Substitutions in a minibinder against a DUF1858 protein

The target is a DUF1858 domain-containing protein from Rhodobacterales, possibly a single domain of it, and the binder is an 86-residue helical miniprotein. All structures here are computed, as is every judgment of whether binding rises, falls or holds; nothing is measured.

Target sequence: MPQPDFDDPDLPLTELFMAWPDMAESFMQRRMLCPGCLIAPFHAITDACLEYDLDEGAFREELQARIKP

Starting binder: MEEFSEDKKELIREWMRENIRLNEKVLKSPEIREKMKEASKSKSWEEANEAAVAIISSNADEIPGVTKLFDNYEEVKRKVLDEVLQ

Co-folded model of the target and the binder:
Amino acid sequence: MPQPDFDDPDLPLTELFMAWPDMAESFMQRRMLCPGCLIAPFHAITDACLEYDLDEGAFREELQARIKP
Amino acid sequence: MEEFSEDKKELIREWMRENIRLNEKVLKSPEIREKMKEASKSKSWEEANEAAVAIISSNADEIPGVTKLFDNYEEVKRKVLDEVLQ
């Protein structure tokens, strides 16, 4: 299946994790339970950063590093 | 930052798979999807998840097979909390 657009600011977390399962590592290391969250289909990376008080730009760089060239 | 061991990574992936399976069943109904979306707006994600559990439980009769899926999801979640996150 085609991968979603990582740069889409509205990409649901569920789709993010289906496309790039290794990104769950970055969340779970911080005890951000988003990979198993029942409401993940309704939130995006921005929402996670707001909930957990993260610098979104820095977090997106970490996540993007897990995307294979 | 240290990567999780392979057995912990697999447990996280199992939880993700159970979450996807459960959501696929739960979110087929537009009415239940709207309730879940409203729950997602709670003051905190912990409260949002508690509300989501209540929605699934209250509507279980209308979602074929959801009770088994939810039980599997909760079992794996408990293992993740106990073994990965302590």

The site on the target centres on a loop carrying P35, G36, C37, L38 and I39, followed by P41 and F42. On one side lie E25, M28, Q29 and R31, and on the other H43 and the acidic D47 and E51. Each variant is compared with the baseline, which begins as the starting binder. Substitutions are always in the binder, and target residues are marked as such.

1. I12L with N23F ranks lower than the baseline. In helix 1, L12 keeps the contact with target M28 and adds target A24. N23 only grazes the target, whereas F23 lies against target T14, L38 and P41. Elsewhere, binder W45 loses its hydrogen bond to target H43. The ring may be too bulky for this spot, though either substitution could be responsible.

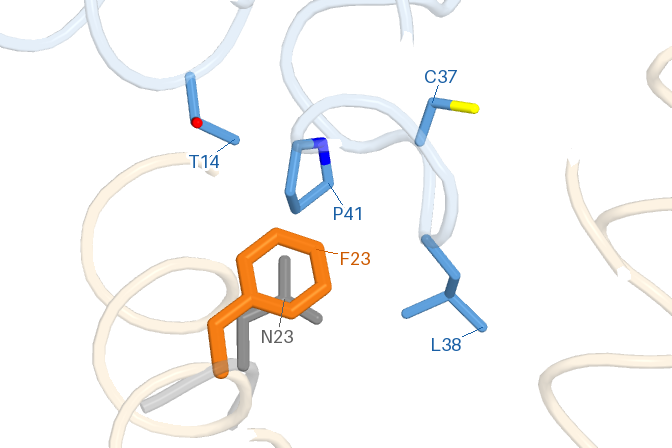
N23F beside target T14, C37, L38 and P41, with the old side chain gray, the new one orange and target residues blue. These views use one predicted model apiece and draw its polar contacts as dashes; the text goes by what most predictions agree on, which may be fewer bonds.

2. M36K with K37F is predicted to bind more weakly. Both helix 2 positions touch target F42 before and after, and K36 adds a hydrogen bond to the backbone of target L38. Placing a charge against these nonpolar residues may cost more than the bond returns, while F37 finds no new partner.

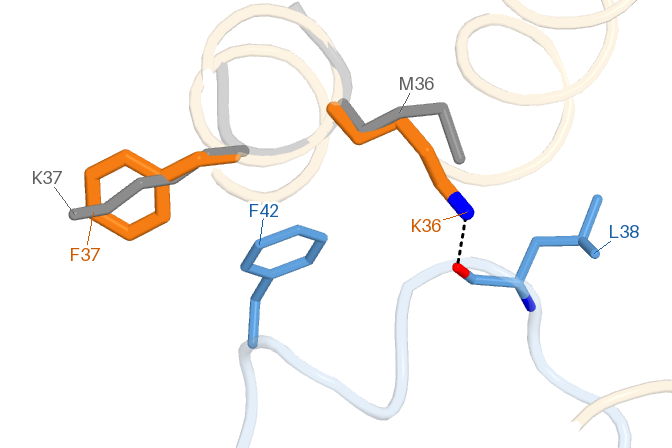
M36K and K37F with target L38 and F42.

3. F4D with R33M ranks far lower. F4, in the N-terminal loop, rests against target E25, M28 and Q29 and hydrogen-bonds to E25 through its backbone. D4 holds none of these, and binder E2 and E3 let go too. In helix 2, M33 meets target F42 as R33 does. The likelier cause is D4, which removes a nonpolar surface and is probably repelled by target E25.

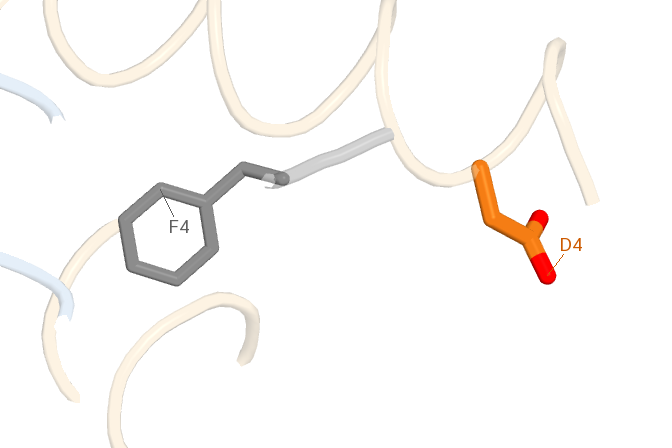
F4D, with the old binder laid onto the new pose and no target residue near enough to draw.

4. A48F with Y73N weakens predicted binding. In helix 3, F48 extends alanine's contact with target I39 to target L38 and F42, but binder W45 loses part of its hold nearby. In helix 4, Y73 hydrogen-bonds to the backbone of target G36 and covers target L38, while the shorter N73 only brushes G36. Crowding and lost reach are both plausible costs.

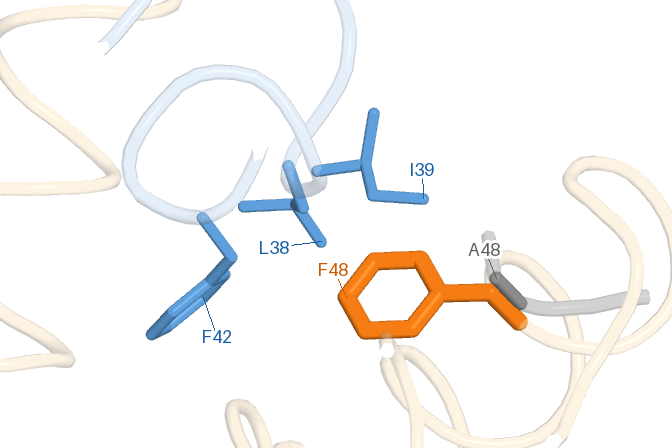
A48F with target L38, I39 and F42.

5. L22I with L85P falls far down the ranking. I22 firms up a marginal helix 1 contact with target L38. Near the C-terminus, L85 lies against target M28 and R31, with a backbone hydrogen bond to R31, and P85 loses all of this. Proline restricts the backbone and has no amide hydrogen, so a released tail is the likely explanation.

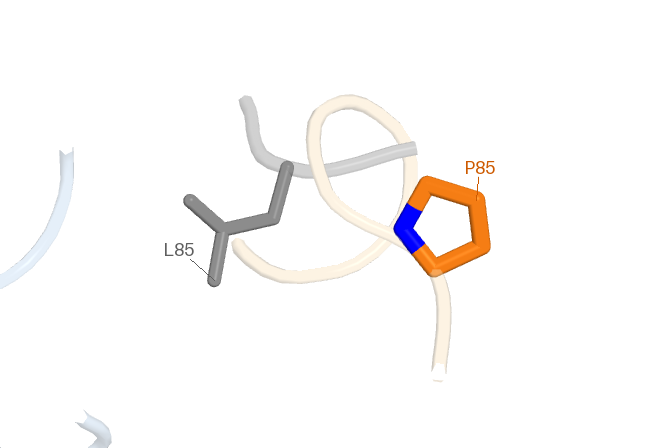
L85P, with the old binder laid onto the new pose and no target residue within drawing range.

6. E3K with W45M ranks about level, and the baseline stays. Position 3 trades its contact with target E25 for a faint one with target Q29. At the start of helix 3, M45 gives up tryptophan's contacts with target L13, C34, I39 and Y52 and its hydrogen bond to target H43. It still touches target H43, D47, A48 and E51 and keeps the backbone bond to E51. The large ring appears dispensable.

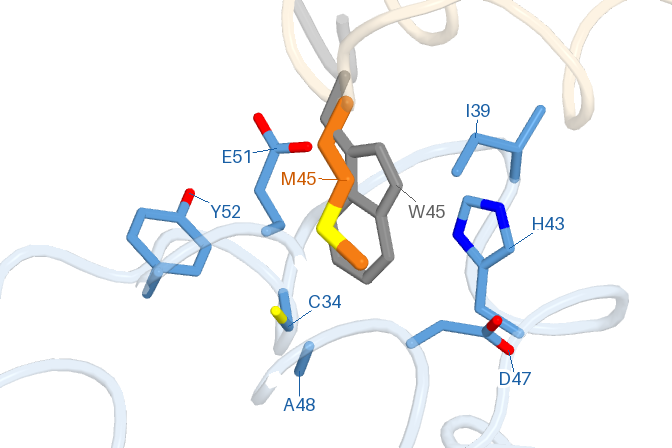
W45M among target C34, I39, H43, D47, A48, E51 and Y52.

7. For A48I with I56T, predicted binding is weaker. I48 touches target I39 as alanine does, and position 56, also in helix 3, stays at the fringe of target L38. Binder W45 loses its hydrogen bond to target H43 and its contact with target D47. As with F48, added bulk may disturb this neighbour, although the polar T56 could also cost something.

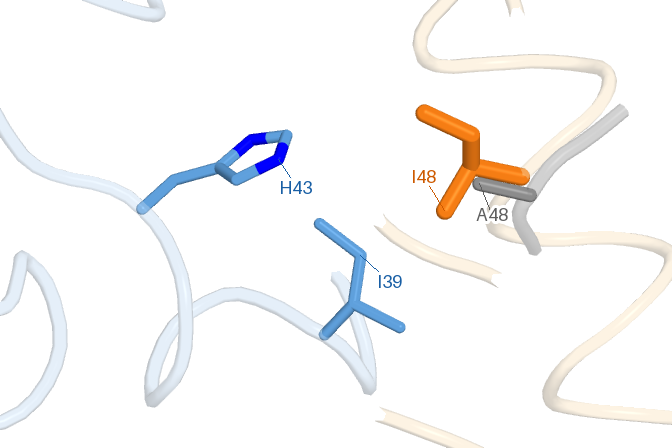
A48I next to target I39 and H43.

8. W45M with I63V ranks higher and becomes the baseline. M45 makes the same contacts as in variant 6, and loop position 63 has no lasting contact with the target as either residue. Elsewhere, binder L22 and M36 settle against target L38, and binder N23 against target P41. The difference from variant 6 lies in having V63 and retaining E3, but the contacts do not show which matters.

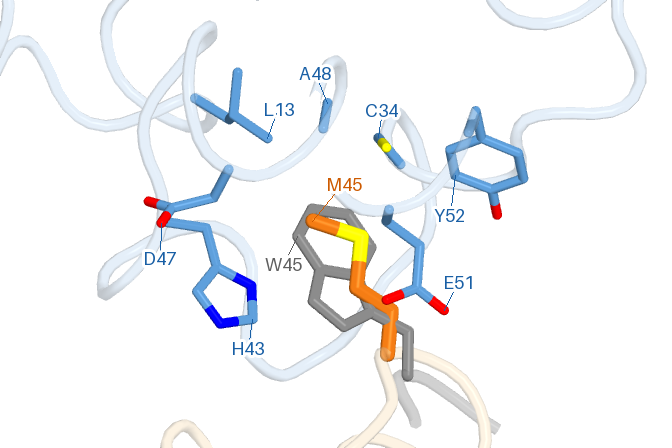
W45M with target L13, C34, H43, D47, A48, E51 and Y52.

9. F4I with L27H is predicted to bind much more weakly. I4 still touches target E25 and Q29 but loses target M28 and the backbone bond to E25. L27, in helix 1, covers target P41 and F42, whereas H27 hardly reaches F42. Polar histidine seems a poor match for that nonpolar patch, and the branched I4 may add to the loss.

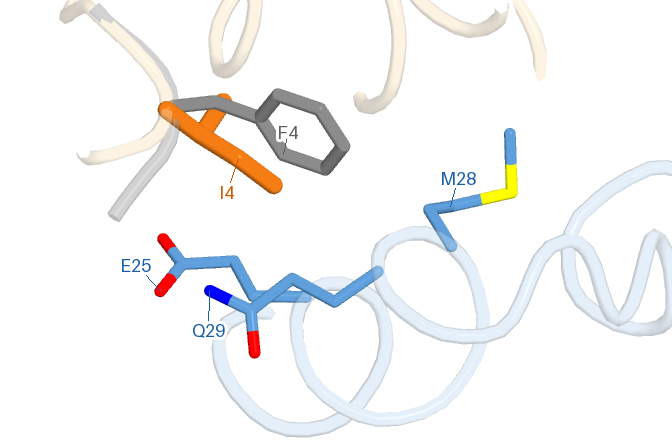
F4I with target E25, M28 and Q29.

10. N23M with Y73I ranks lower. In this baseline N23 hydrogen-bonds to the backbone of target L38; M23 replaces that bond with nonpolar contact and keeps target P41. I73 leaves the target altogether, and binder L22 and I56 come away from target L38. Together with variant 4, this suggests that tyrosine's reach to the backbone of target G36 matters.

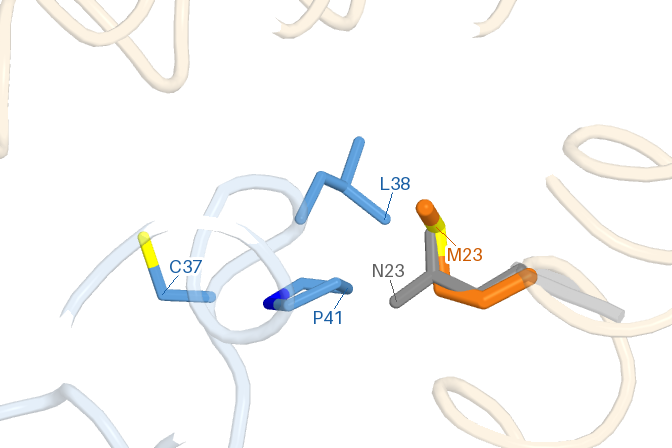
N23M beside target C37, L38 and P41.

11. With K9Y and A48E, the ranking drops sharply. In helix 1, K9 only skims target E25, while Y9 rests on it and hydrogen-bonds to target Q29. E48 keeps target I39 and bonds to target H43. However, binder E2 and F4 lose their backbone bonds to target Q29 and E25. Y9 may displace the N-terminal loop, and E48 puts a larger, charged group beside a nonpolar residue.

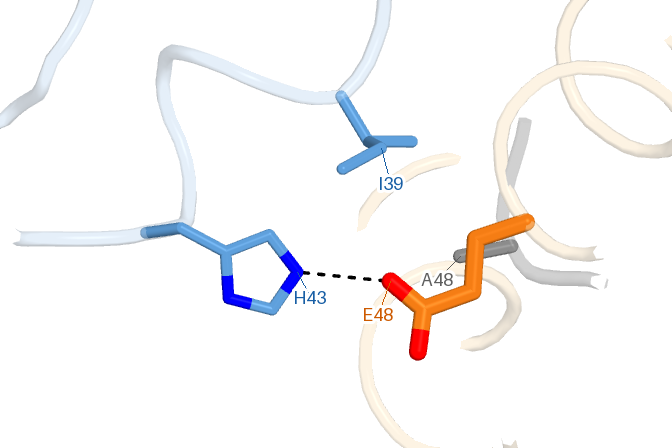
E48 replacing alanine (A48E) near target I39 and H43.

12. E2L with A48G is predicted to bind more tightly, and both substitutions are carried forward. E2 offers only a backbone hydrogen bond to target Q29. L2 keeps it, adds backbone-to-backbone bonding and lies along target Q29 and R31. G48 nearly gives up target I39. Binder M1 now reaches target R30, and binder K9 forms a salt bridge with target E25. A better-seated N-terminus and more room at position 48 could each contribute.

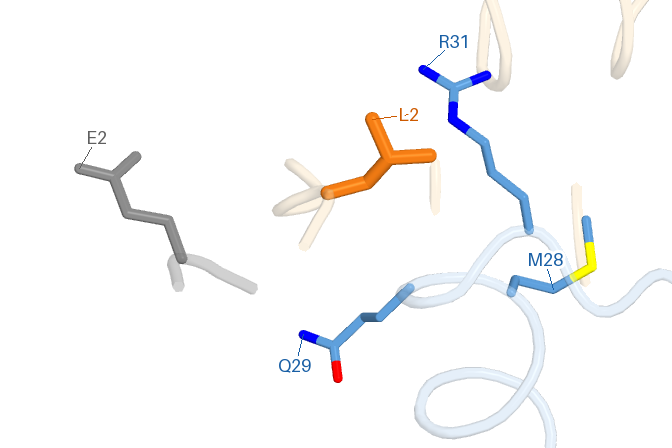
E2L with target M28, Q29 and R31, the old binder laid onto the new pose.

13. M16A with N23T ranks higher and gives the next baseline. M16 touches target F17 and P21, while A16 sits against target P35. T23 exchanges the hydrogen bond to target L38 for side-chain contact and keeps target P41. Along the same helix, binder I12, R13 and I20 gain target A24, P21 and T14, respectively. Smaller side chains may let helix 1 sit closer, though neither substitution is tested alone.

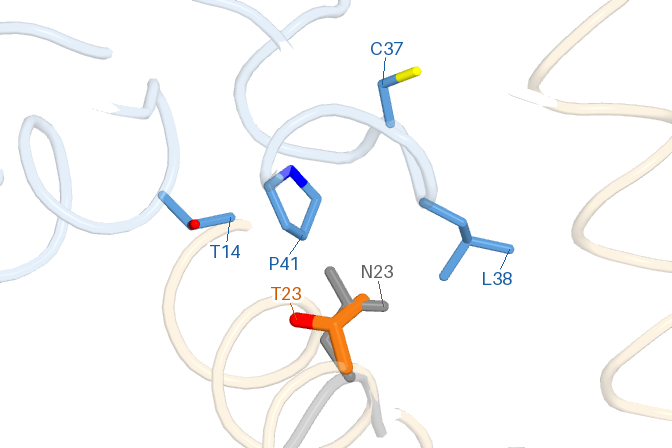
N23T with target T14, C37, L38 and P41.

14. M36L with S58E leaves predicted binding about unchanged and is not kept. L36 stays on target F42 and swaps target L38 for I39, while binder S40 loses its backbone bond to target H43. Position 58, in helix 3, remains off the interface. Leucine seems an adequate nonpolar stand-in for methionine.

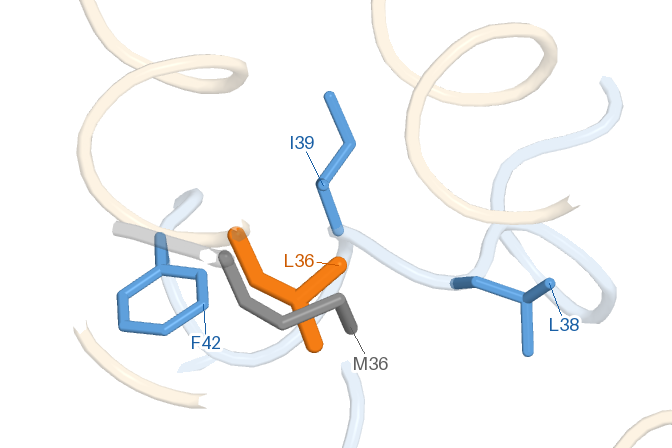
M36L with target L38, I39 and F42.

15. R13W with R33Y ranks much the same as the baseline, which stands. R13 forms salt bridges with target D22 and E25; W13 loses them but keeps target P21 and both touches and hydrogen-bonds to E25. Y33 strengthens a by now faint contact with target F42. The salt bridges appear replaceable, at least in this combination.

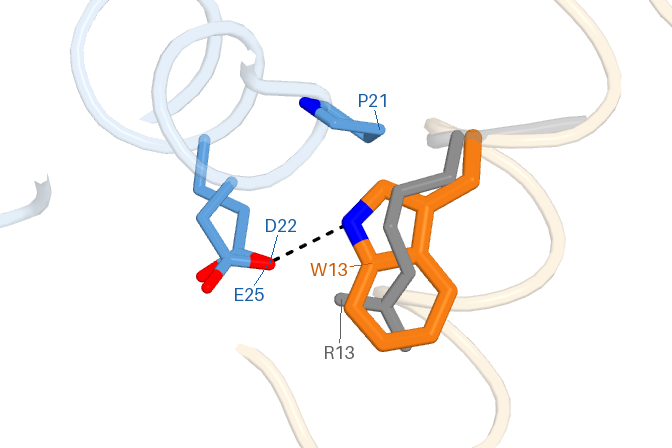
R13W with target P21, D22 and E25.

16. F4L with L27M makes no clear difference to the ranking, so neither is adopted. F4 here touches target M28 and Q29, and L4 touches target E25 and Q29. M27 covers target P41 and F42 just as leucine does. Since L4 also lacks the M28 contact, its loss is unlikely to explain variant 9 alone.

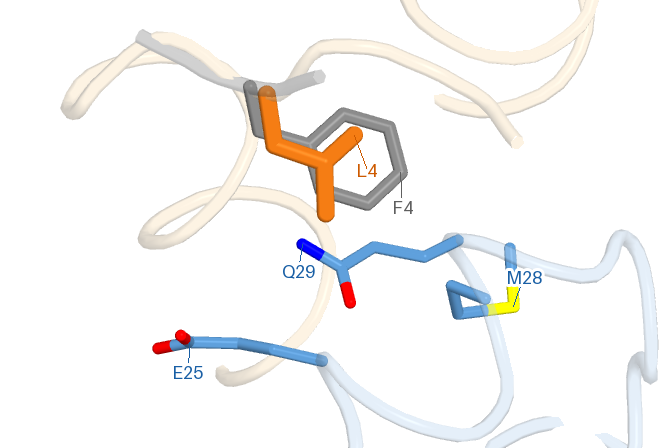
F4L with target E25, M28 and Q29.

17. M1W with S44E is predicted to bind far more weakly. W1 keeps methionine's contacts with target Q29 and R30, and loop position 44 remains at the edge of target E51. Binder M45 loses target D47. Such small changes do not account for the drop, though repulsion between E44 and the acidic target D47 and E51 is plausible.

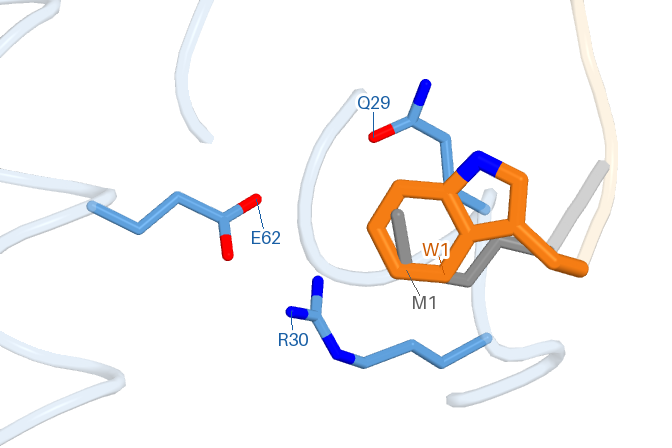
M1W with target Q29, R30 and E62.

The best design overall is variant 13, which carries E2L, M16A, N23T, W45M, A48G and I63V. It ranks far above the starting binder, and its interface is predicted with confidence.

Final binder: MLEFSEDKKELIREWARENIRLTEKVLKSPEIREKMKEASKSKSMEEGNEAAVAIISSNADEVPGVTKLFDNYEEVKRKVLDEVLQ

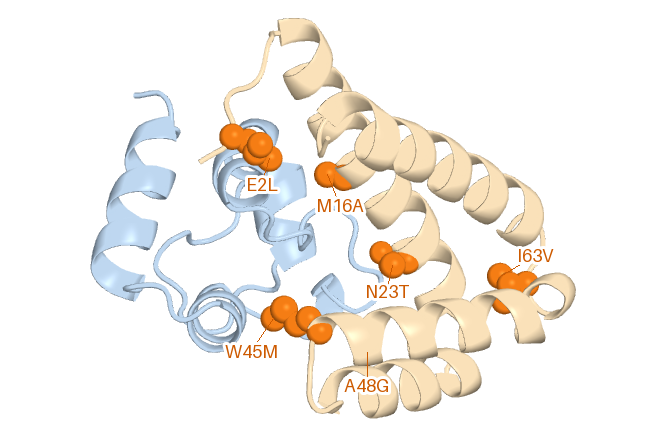
The final complex, with the target pale blue, the binder pale orange and the side chains that differ from the start as orange spheres.

The predictions favor nonpolar cover for target L38, I39, P41 and F42, with hydrogen bonds to the backbone of the central loop from binder N19, N49 and Y73. Binder positions 27 and 36 suit leucine or methionine, and position 73 is best left as tyrosine. Around target M28, Q29 and R31, they favor engaging both ends of the binder, with leucine at 2 and 85 and phenylalanine or leucine at 4. Binder K9 and R13 complement the target's acidic D22 and E25, although tryptophan is tolerated at 13.

Elsewhere the predictions lean toward modest size: alanine at binder position 16, threonine at 23, glycine at 48, and methionine as sufficient at 45. They argue against acidic residues at 4 and 44, polar or charged ones at 27 and 36, bulk at 23 and 48, and proline at 85. Because every variant pairs substitutions, these single-position preferences remain inferences.